Antibody variants against transcription-repair coupling factor

The target is transcription-repair coupling factor from Gammaproteobacteria, possibly a single domain of it: MDNTYLTTSELSKRIKYDERVIREQLKDSVLFEGVHYIRPFGGRKILFIWERVEEEMLSGVSMQSLITGL

The starting antibody Fv, with heavy (HC) and light (LC) chains each numbered sequentially: VH: QVQLVQSGAEVKKPGASVKVSCKASGYTFTKYAIHWVRQAPGQGLEWIGYIRPSNGDTYYNQKFKNRVTMTRDTSTSTAYMELSRLRSEDTAVYYCARWEFRYDRGVAVLAIWGQGTTLTVSS VL: DIQMTQSPSSLSASVGDRVTITCKASQSLLFNGTNYLNWYQQKPGKAPKLLIYAASSLQSGVPSRFSGSGSGTDFTLTISPVQAEDFATYYCQQLVSPQQTFGAGTKLELK

A model of the two together, with the target as the first chain:
């Protein structure tokens, strides 16, 4: 499996979205558990699947537009 | 050597349909959305919509929603745009372009464009 | 839809001049410190070419005489000094909305 797993901080550095925006606005509105991120052992830790997040960024619409409703 | 190469010029009558192709090379076709943009003679750029080649999902400018269909063939790395019920005002150059992400600013761009396909719709 | 108003629609300049082109959006293009506004150059018979992304960042290979500024609803493309190859039409594009829109264009002509 060639997936790259990123903490919220690591993802923030890669895509230039603040950790707060990722955690509070993208998670569960654009990026979903079991699709774009996992919770190892069902815990509070979140690991994003980079390849799945990148697919959203390359999907043809800016991710922020999905949370702003414009 | 990333390239988008489009099909040749088309002449159509009002009421007909046209299907323009956009063949990708030099990259993983399914990784990047393909956008379509048109330009009527002497006019500006008008965004038509996009297709996500990995799964075929599309999103259209509402102006064209009932007349445009975007498809792709992943085995030939080719995107297609079909416009039906043509009118004279559909006369334009039609471009395909690849959606890319600029990681330093967190914004997307249309950086790689096809050469354009001229459509003329006349009686 | 977000309307993009460019001004002027055309202007004349000489090689060596400083040229300013403006783009105004009907709604803010700013999200989390980033402006979702790009600039393109188009020469007759050619596809558009990306110049500036995120209002102010220069695309790779674009000369530094091109610069972008502004935030929110008001944006400026500046060319200084203008070169012979810069006579073209310039377009702004918003992508803060999934329904993307371009400005109507500004044609830069040799005086």
């Amino acid at each position: 499996m060639d997936n790259t797993y990123l903490t919220t901080s690591e993802l923030s550095k890669r895509i230039k979205y603040d950790e707060r925006v990722i955690r509070e606005q993208l998670k569960d509105s654009v990026l979903f558990e079991g699709v774009h991120y996992i919770r190892p052992f069902g815990g509070r830790k979140i690991l994003f699947i980079w390849e799945r997040v990148e697919e959203e960024m390359l999907s043809g619409v800016s991710m922020q537009s999905l949370i702003t409703g414009l | 050597q990333v390239q988008l190469v489009q099909s040749g010029a088309e002449v159509k009558k009002p009421g007909a349909s046209v299907k323009v192709s956009c063949k990708a090379s030099g990259y993983t076709f399914t990784k990047y959305a393909i956008h379509w943009v048109r330009q009527a003679p002497g006019q500006g750029l008008e965004w038509i919509g996009y297709i996500r080649p990995s799964n075929g999902d599309t999103y259209y400018n509402q102006k064209f929603k009932n007349r445009v269909t975007m498809t792709r063939d992943t085995s030939t790395s080719t995107a297609y745009m079909e416009l039906s019920r043509l009118r004279s005002e559909d006369t334009a150059v039609y471009y395909c372009a690849r959606w890319e992400f600029r990681y330093d600013r967190g914004v997307a761009v249309l950086a790689i464009w096809g050469q354009g396909t001229t459509l003329t719709v006349s009686s | 839809d977000i309307q993009m108003t460019q001004s002027p629609s055309s202007l004349s300049a000489s090689v060596g001049d400083r040229v300013t082109i403006t783009c105004k959006a009907s709604q803010s293009l700013l999200f989390n410190g980033t402006n979702y506004l790009n600039w393109y150059q188009q020469k007759p018979g050619k596809a558009p070419k990306l110049l500036i992304y995120a209002a102010s960042s220069l695309q790779s290979g674009v000369p530094s005489r091109f610069s972008g500024s502004g935030s929110g609803t008001d944006f400026t493309l500046t060319i200084s000094p203008v070169q012979a190859e810069d006579f073209a039409t310039y377009y702004c594009q918003q992508l803060v909305s999934p329904q993307q829109t371009f400005g109507a264009g500004t044609k830069l002509e040799l005086k």

All structures and binding effects here are model predictions, so experiments might show something different.

Mutant 1. Problem: What do HC K31S and LC S97I do to the starting design? Solution: The mutant comes out behind in the prediction. Originally, HC K31 forms a salt bridge with target E54 and rests on L58, while LC S97 hydrogen-bonds to the backbone of target L70. Serine lacks the charge and isoleucine the hydroxyl, so either swap could be costly, but the mutant has no reliable pose to inspect.

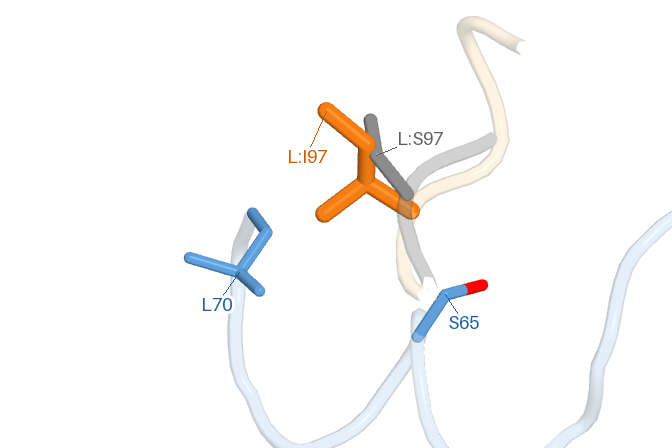
LC S97I overlaid on the earlier pose near target S65 and L70, with the old side chain gray, the new one orange and target residues blue. Only one of the repeated predictions is pictured each time, with dashes for its possible hydrogen bonds; only those that persist from model to model count as bonds in the text.

Mutant 2. Problem: How does the starting design respond to HC A33G with HC F101Y? Solution: It is expected to be a much stronger binder, and both swaps enter the running best. HC G33 gives up alanine's contact with target S59 but keeps the backbone hydrogen bond to L58. HC Y101 still lies against target M57, and its added hydroxyl can now bond to the I15 backbone. Nearby, HC W99 picks up target S62, and HC Y103 gains a backbone hydrogen bond with target K16. Neither swap can take sole credit.

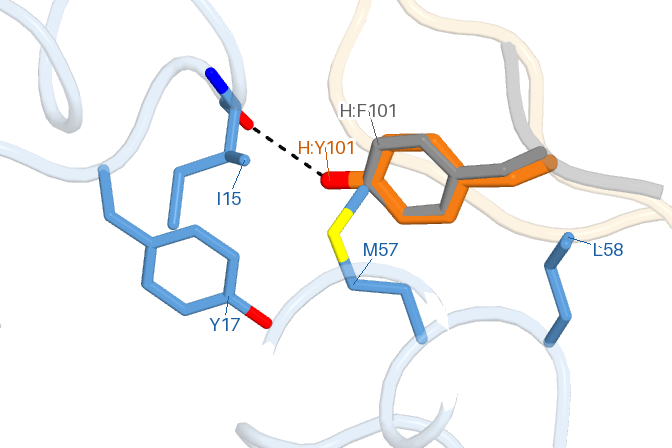
HC F101Y beside target I15, Y17, M57 and L58.

Mutant 3. Problem: What happens with HC G33V and HC Y103G? Solution: Binding is far less likely, by the model, which cannot place the mutant with confidence. Glycine removes the ring that meets target W50 and M57 and the hydroxyl that reaches E54. Branched valine may also crowd the backbone bond to target L58.

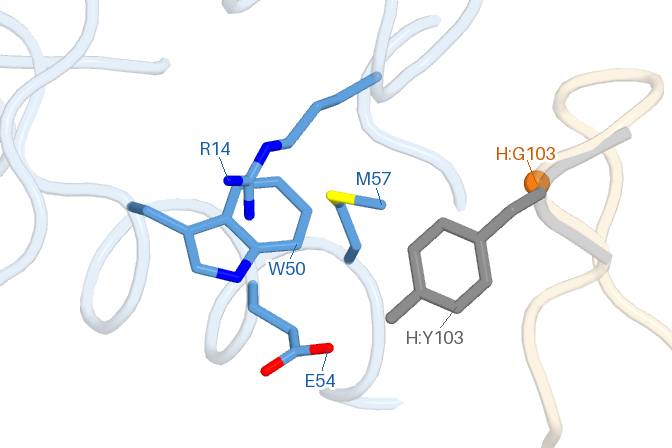
HC Y103G overlaid on the earlier pose, with target R14, W50, E54 and M57.

Mutant 4. Problem: Where do HC Y32I and LC F31Y land? Solution: They come out far behind the running best in the prediction. LC Y31 keeps contact with target Y17, V21 and Q64 and adds a hydrogen bond to Q25. However, HC I32 only grazes target L58, where tyrosine sits snugly. HC K31 also loses that leucine, and HC Y103 loses its bond to target K16. These losses may outweigh the gains.

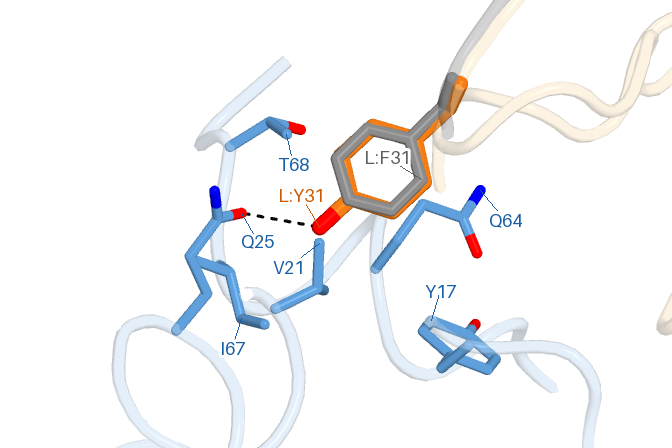
LC F31Y among target Y17, V21, Q25, Q64, I67 and T68.

Mutant 5. Problem: What about HC R52K together with HC W99Q? Solution: A much weaker binder is expected. In the running best, HC R52 pairs with target E56 and bonds to the E55 backbone. HC W99 bonds to the backbone of target M57 while covering L58, G60, V61 and S62. The new contacts are uncertain, but both replacements are smaller and probably cannot span the same partners.

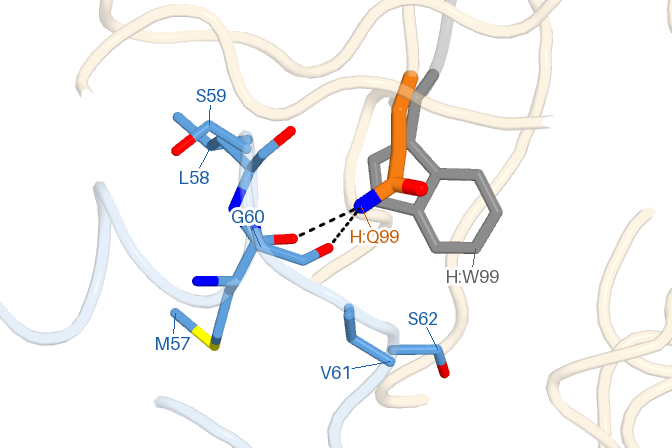
HC W99Q along target M57 through S62.

Mutant 6. Problem: How does HC Y50W fare? Solution: The prediction puts it far behind. Like tyrosine, tryptophan touches target G60 and V61, and it adds S59 and a hydrogen bond to the G60 backbone. Meanwhile, HC W99 loses target S62 and HC Y103 loses its bond to target K16. The larger ring may shift the fit, though the contacts do not clearly explain so large a drop.

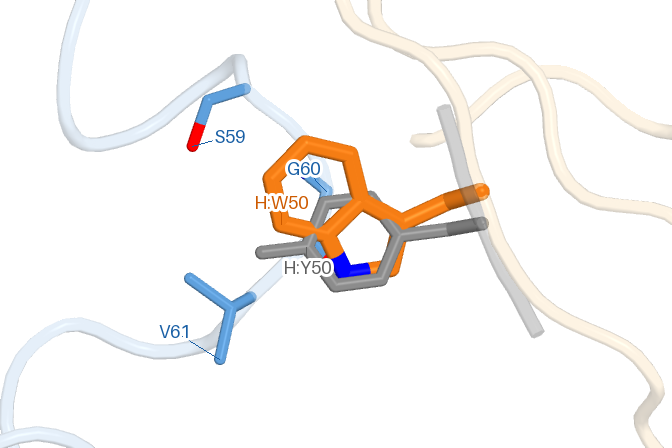
HC Y50W next to target S59, G60 and V61.

Mutant 7. Problem: What follows from HC K31Y plus HC I51S? Solution: By the model, this mutant is much less likely to bind. Beforehand, HC K31 leans on target L58, and HC I51 only brushes target S59. No dependable pose emerges afterward. Tyrosine might be too bulky, or serine might remove hydrophobic support beneath its loop.

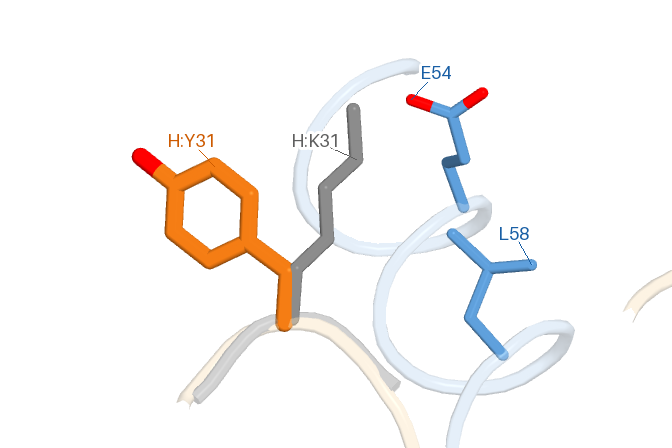
HC K31Y overlaid on the earlier pose, near target E54 and L58.

Mutant 8. Problem: What is the effect of HC Y59L and LC F31M? Solution: The pair comes out far behind in the prediction, with its placement unresolved. HC Y59 has no consistent target contact, whereas LC F31 nestles against target Y17, V21 and Q64. Flexible methionine may replace that flat ring poorly, although the HC swap could matter indirectly.

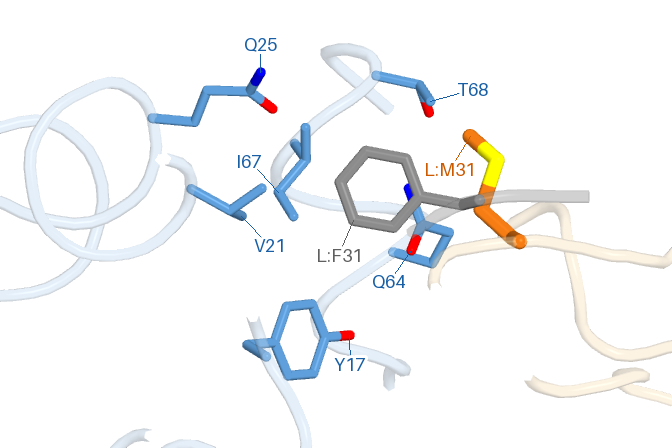
LC F31M with target Y17, V21, Q25, Q64, I67 and T68.

Mutant 9. Problem: What does HC W99N do alone? Solution: The mutant is expected to be a far weaker binder, and no convincing complex forms in the model. Asparagine can donate a hydrogen bond, as tryptophan does to target M57, but offers little surface for L58 and G60 through S62. Glutamine in mutant 5 shares that limitation, suggesting that the broad ring matters.

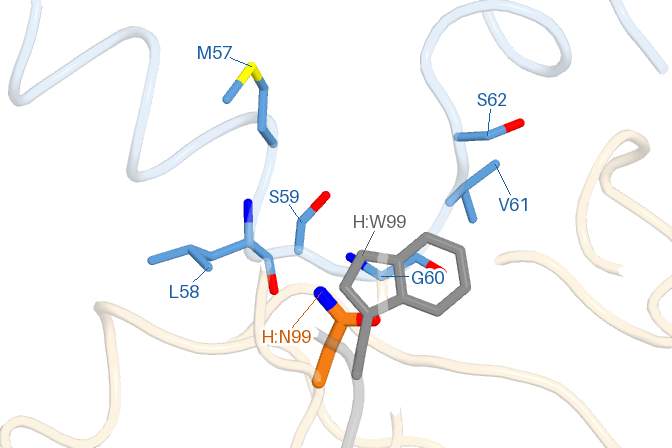
HC W99N facing target M57 through S62.

Mutant 10. Problem: How does LC N32D compare with the running best? Solution: It comes out ahead in the prediction and is carried forward. Asparagine bonds to the backbone of target K16 and touches D18. Aspartate bonds to the backbone of target D18 instead and touches both D18 and V21. A carboxylate is a good acceptor for a backbone amide, which may offset having two negative side chains close together.

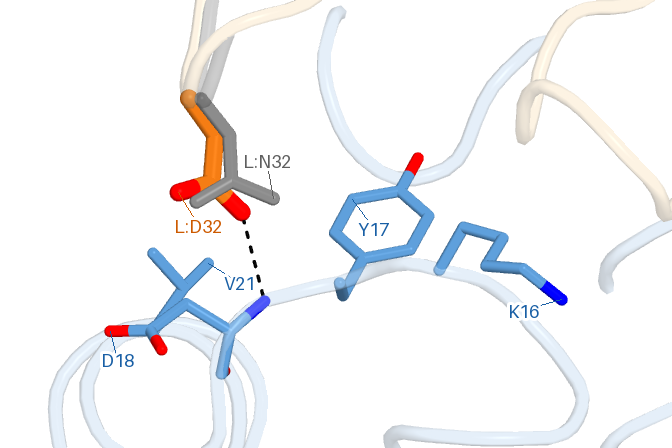
LC N32D beside target K16, Y17, D18 and V21.

Mutant 11. Problem: What changes with HC H35Y? Solution: The model finds binding much less likely. Histidine sits against target G60 and hydrogen-bonds to its backbone. Glycine allows a close approach that may leave no room for the longer tyrosine, though the mutant's pose is too uncertain to confirm a clash.

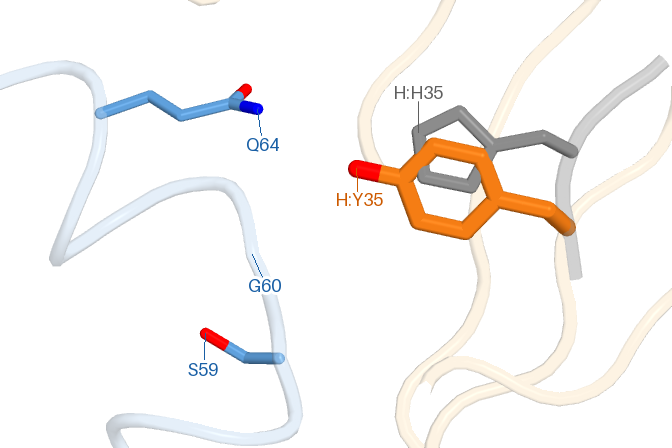
HC H35Y near target S59, G60 and Q64.

Mutant 12. Problem: Where does LC F31L rank? Solution: It falls far behind in the prediction, without a trustworthy pose. In the running best, phenylalanine contacts target Y17, V21, Q64, I67 and T68. Leucine, like methionine in mutant 8, is hydrophobic but not aromatic, so this patch seems to need the ring's shape as well.

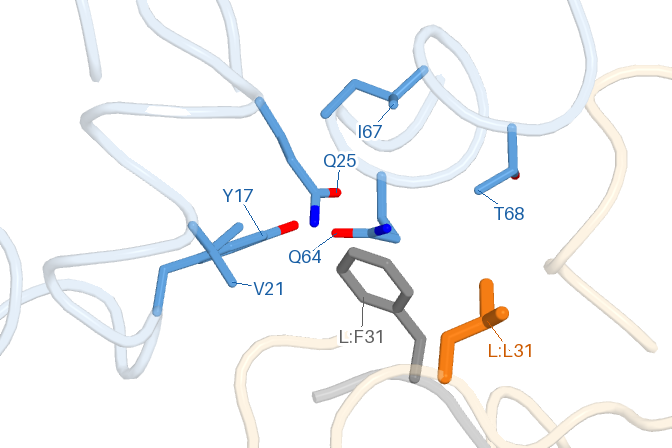
LC F31L amid target Y17, V21, Q25, Q64, I67 and T68.

Mutant 13. Problem: What does HC R52K do by itself? Solution: Much weaker binding is expected. Lysine touches target E55 and S59 but loses arginine's salt bridge to E56 and its bond to the E55 backbone. New hydrogen bonds from HC S54 to target E55 and LC Y36 to target Y17 do not compensate. Since the charge is unchanged, arginine's reach and forked tip probably make the difference.

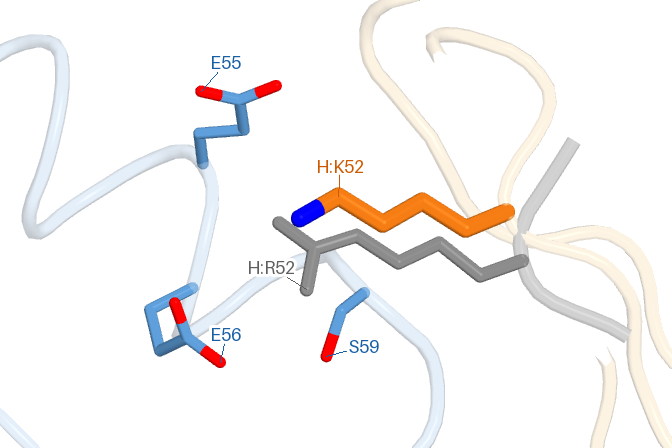
HC R52K with target E55, E56 and S59.

Mutant 14. Problem: How do HC Y103D and HC R105E perform together? Solution: They make binding far less likely, by the model, and leave the pose unsettled. Aspartate removes the ring lying on target W50 and M57 and may repel E54, tyrosine's hydrogen-bond partner. HC R105 only skims target K16, but reversing its charge could also contribute.

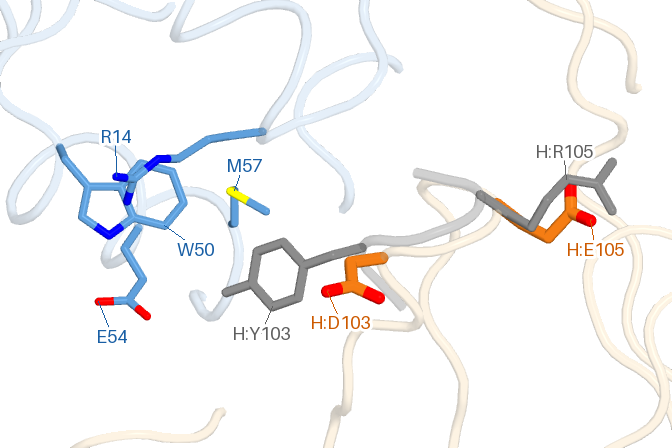
HC Y103D and HC R105E with target R14, W50, E54 and M57.

Mutant 15. Problem: What comes of LC P98R? Solution: The mutant is expected to be a stronger binder and becomes the running best. Proline touches target S65, whereas arginine lies against V61 and L66 and forms a backbone-to-backbone hydrogen bond with L70. No salt bridge appears, so the gain may reflect the longer side chain and the backbone NH that proline lacks.

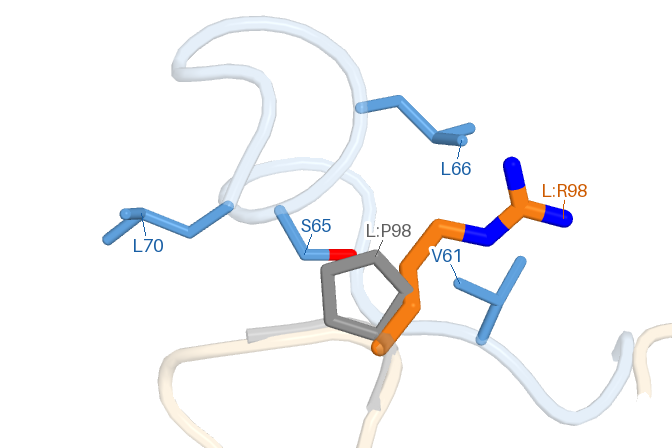
LC P98R among target V61, S65, L66 and L70.

The overall best carries HC A33G, HC F101Y, LC N32D and LC P98R, and comes out far ahead of the start in the prediction, with a confidently modelled interface: VH: QVQLVQSGAEVKKPGASVKVSCKASGYTFTKYGIHWVRQAPGQGLEWIGYIRPSNGDTYYNQKFKNRVTMTRDTSTSTAYMELSRLRSEDTAVYYCARWEYRYDRGVAVLAIWGQGTTLTVSS VL: DIQMTQSPSSLSASVGDRVTITCKASQSLLFDGTNYLNWYQQKPGKAPKLLIYAASSLQSGVPSRFSGSGSGTDFTLTISPVQAEDFATYYCQQLVSRQQTFGAGTKLELK

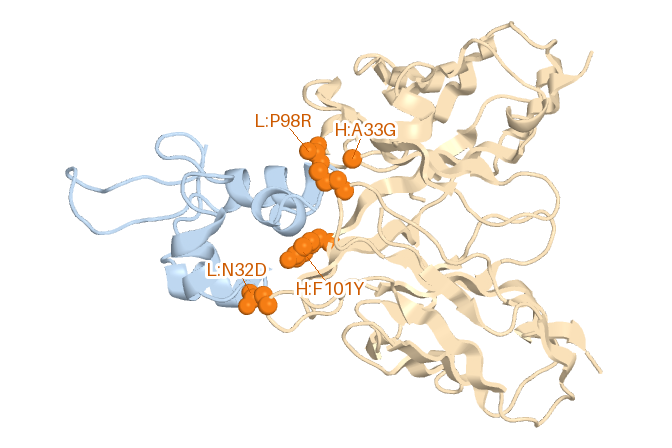
The final complex, with the target pale blue, the binder pale orange and side chains that differ from the start as orange spheres.

Against this target, the predictions favor aromatic packing combined with hydrogen bonds to exposed backbone. Along target E55 through S62, that means arginine at HC 52, tryptophan at HC 99, histidine at HC 35 and tyrosine at HC 50. Phenylalanine at LC 31 suits the patch around target Y17 and V21, aspartate at LC 32 suits the target D18 backbone, and arginine at LC 98 suits target L66 and L70. Tyrosines at HC 32, 101 and 103 and glycine at HC 33 also appear favored around target M57 and L58, though that evidence comes only from paired swaps.

The predictions argue against shrinking HC W99, removing the ring of LC F31, enlarging HC H35 or HC Y50, and treating lysine as equivalent to HC R52. They also suggest caution with any swap that adds a hydrogen bond while loosening established contacts elsewhere.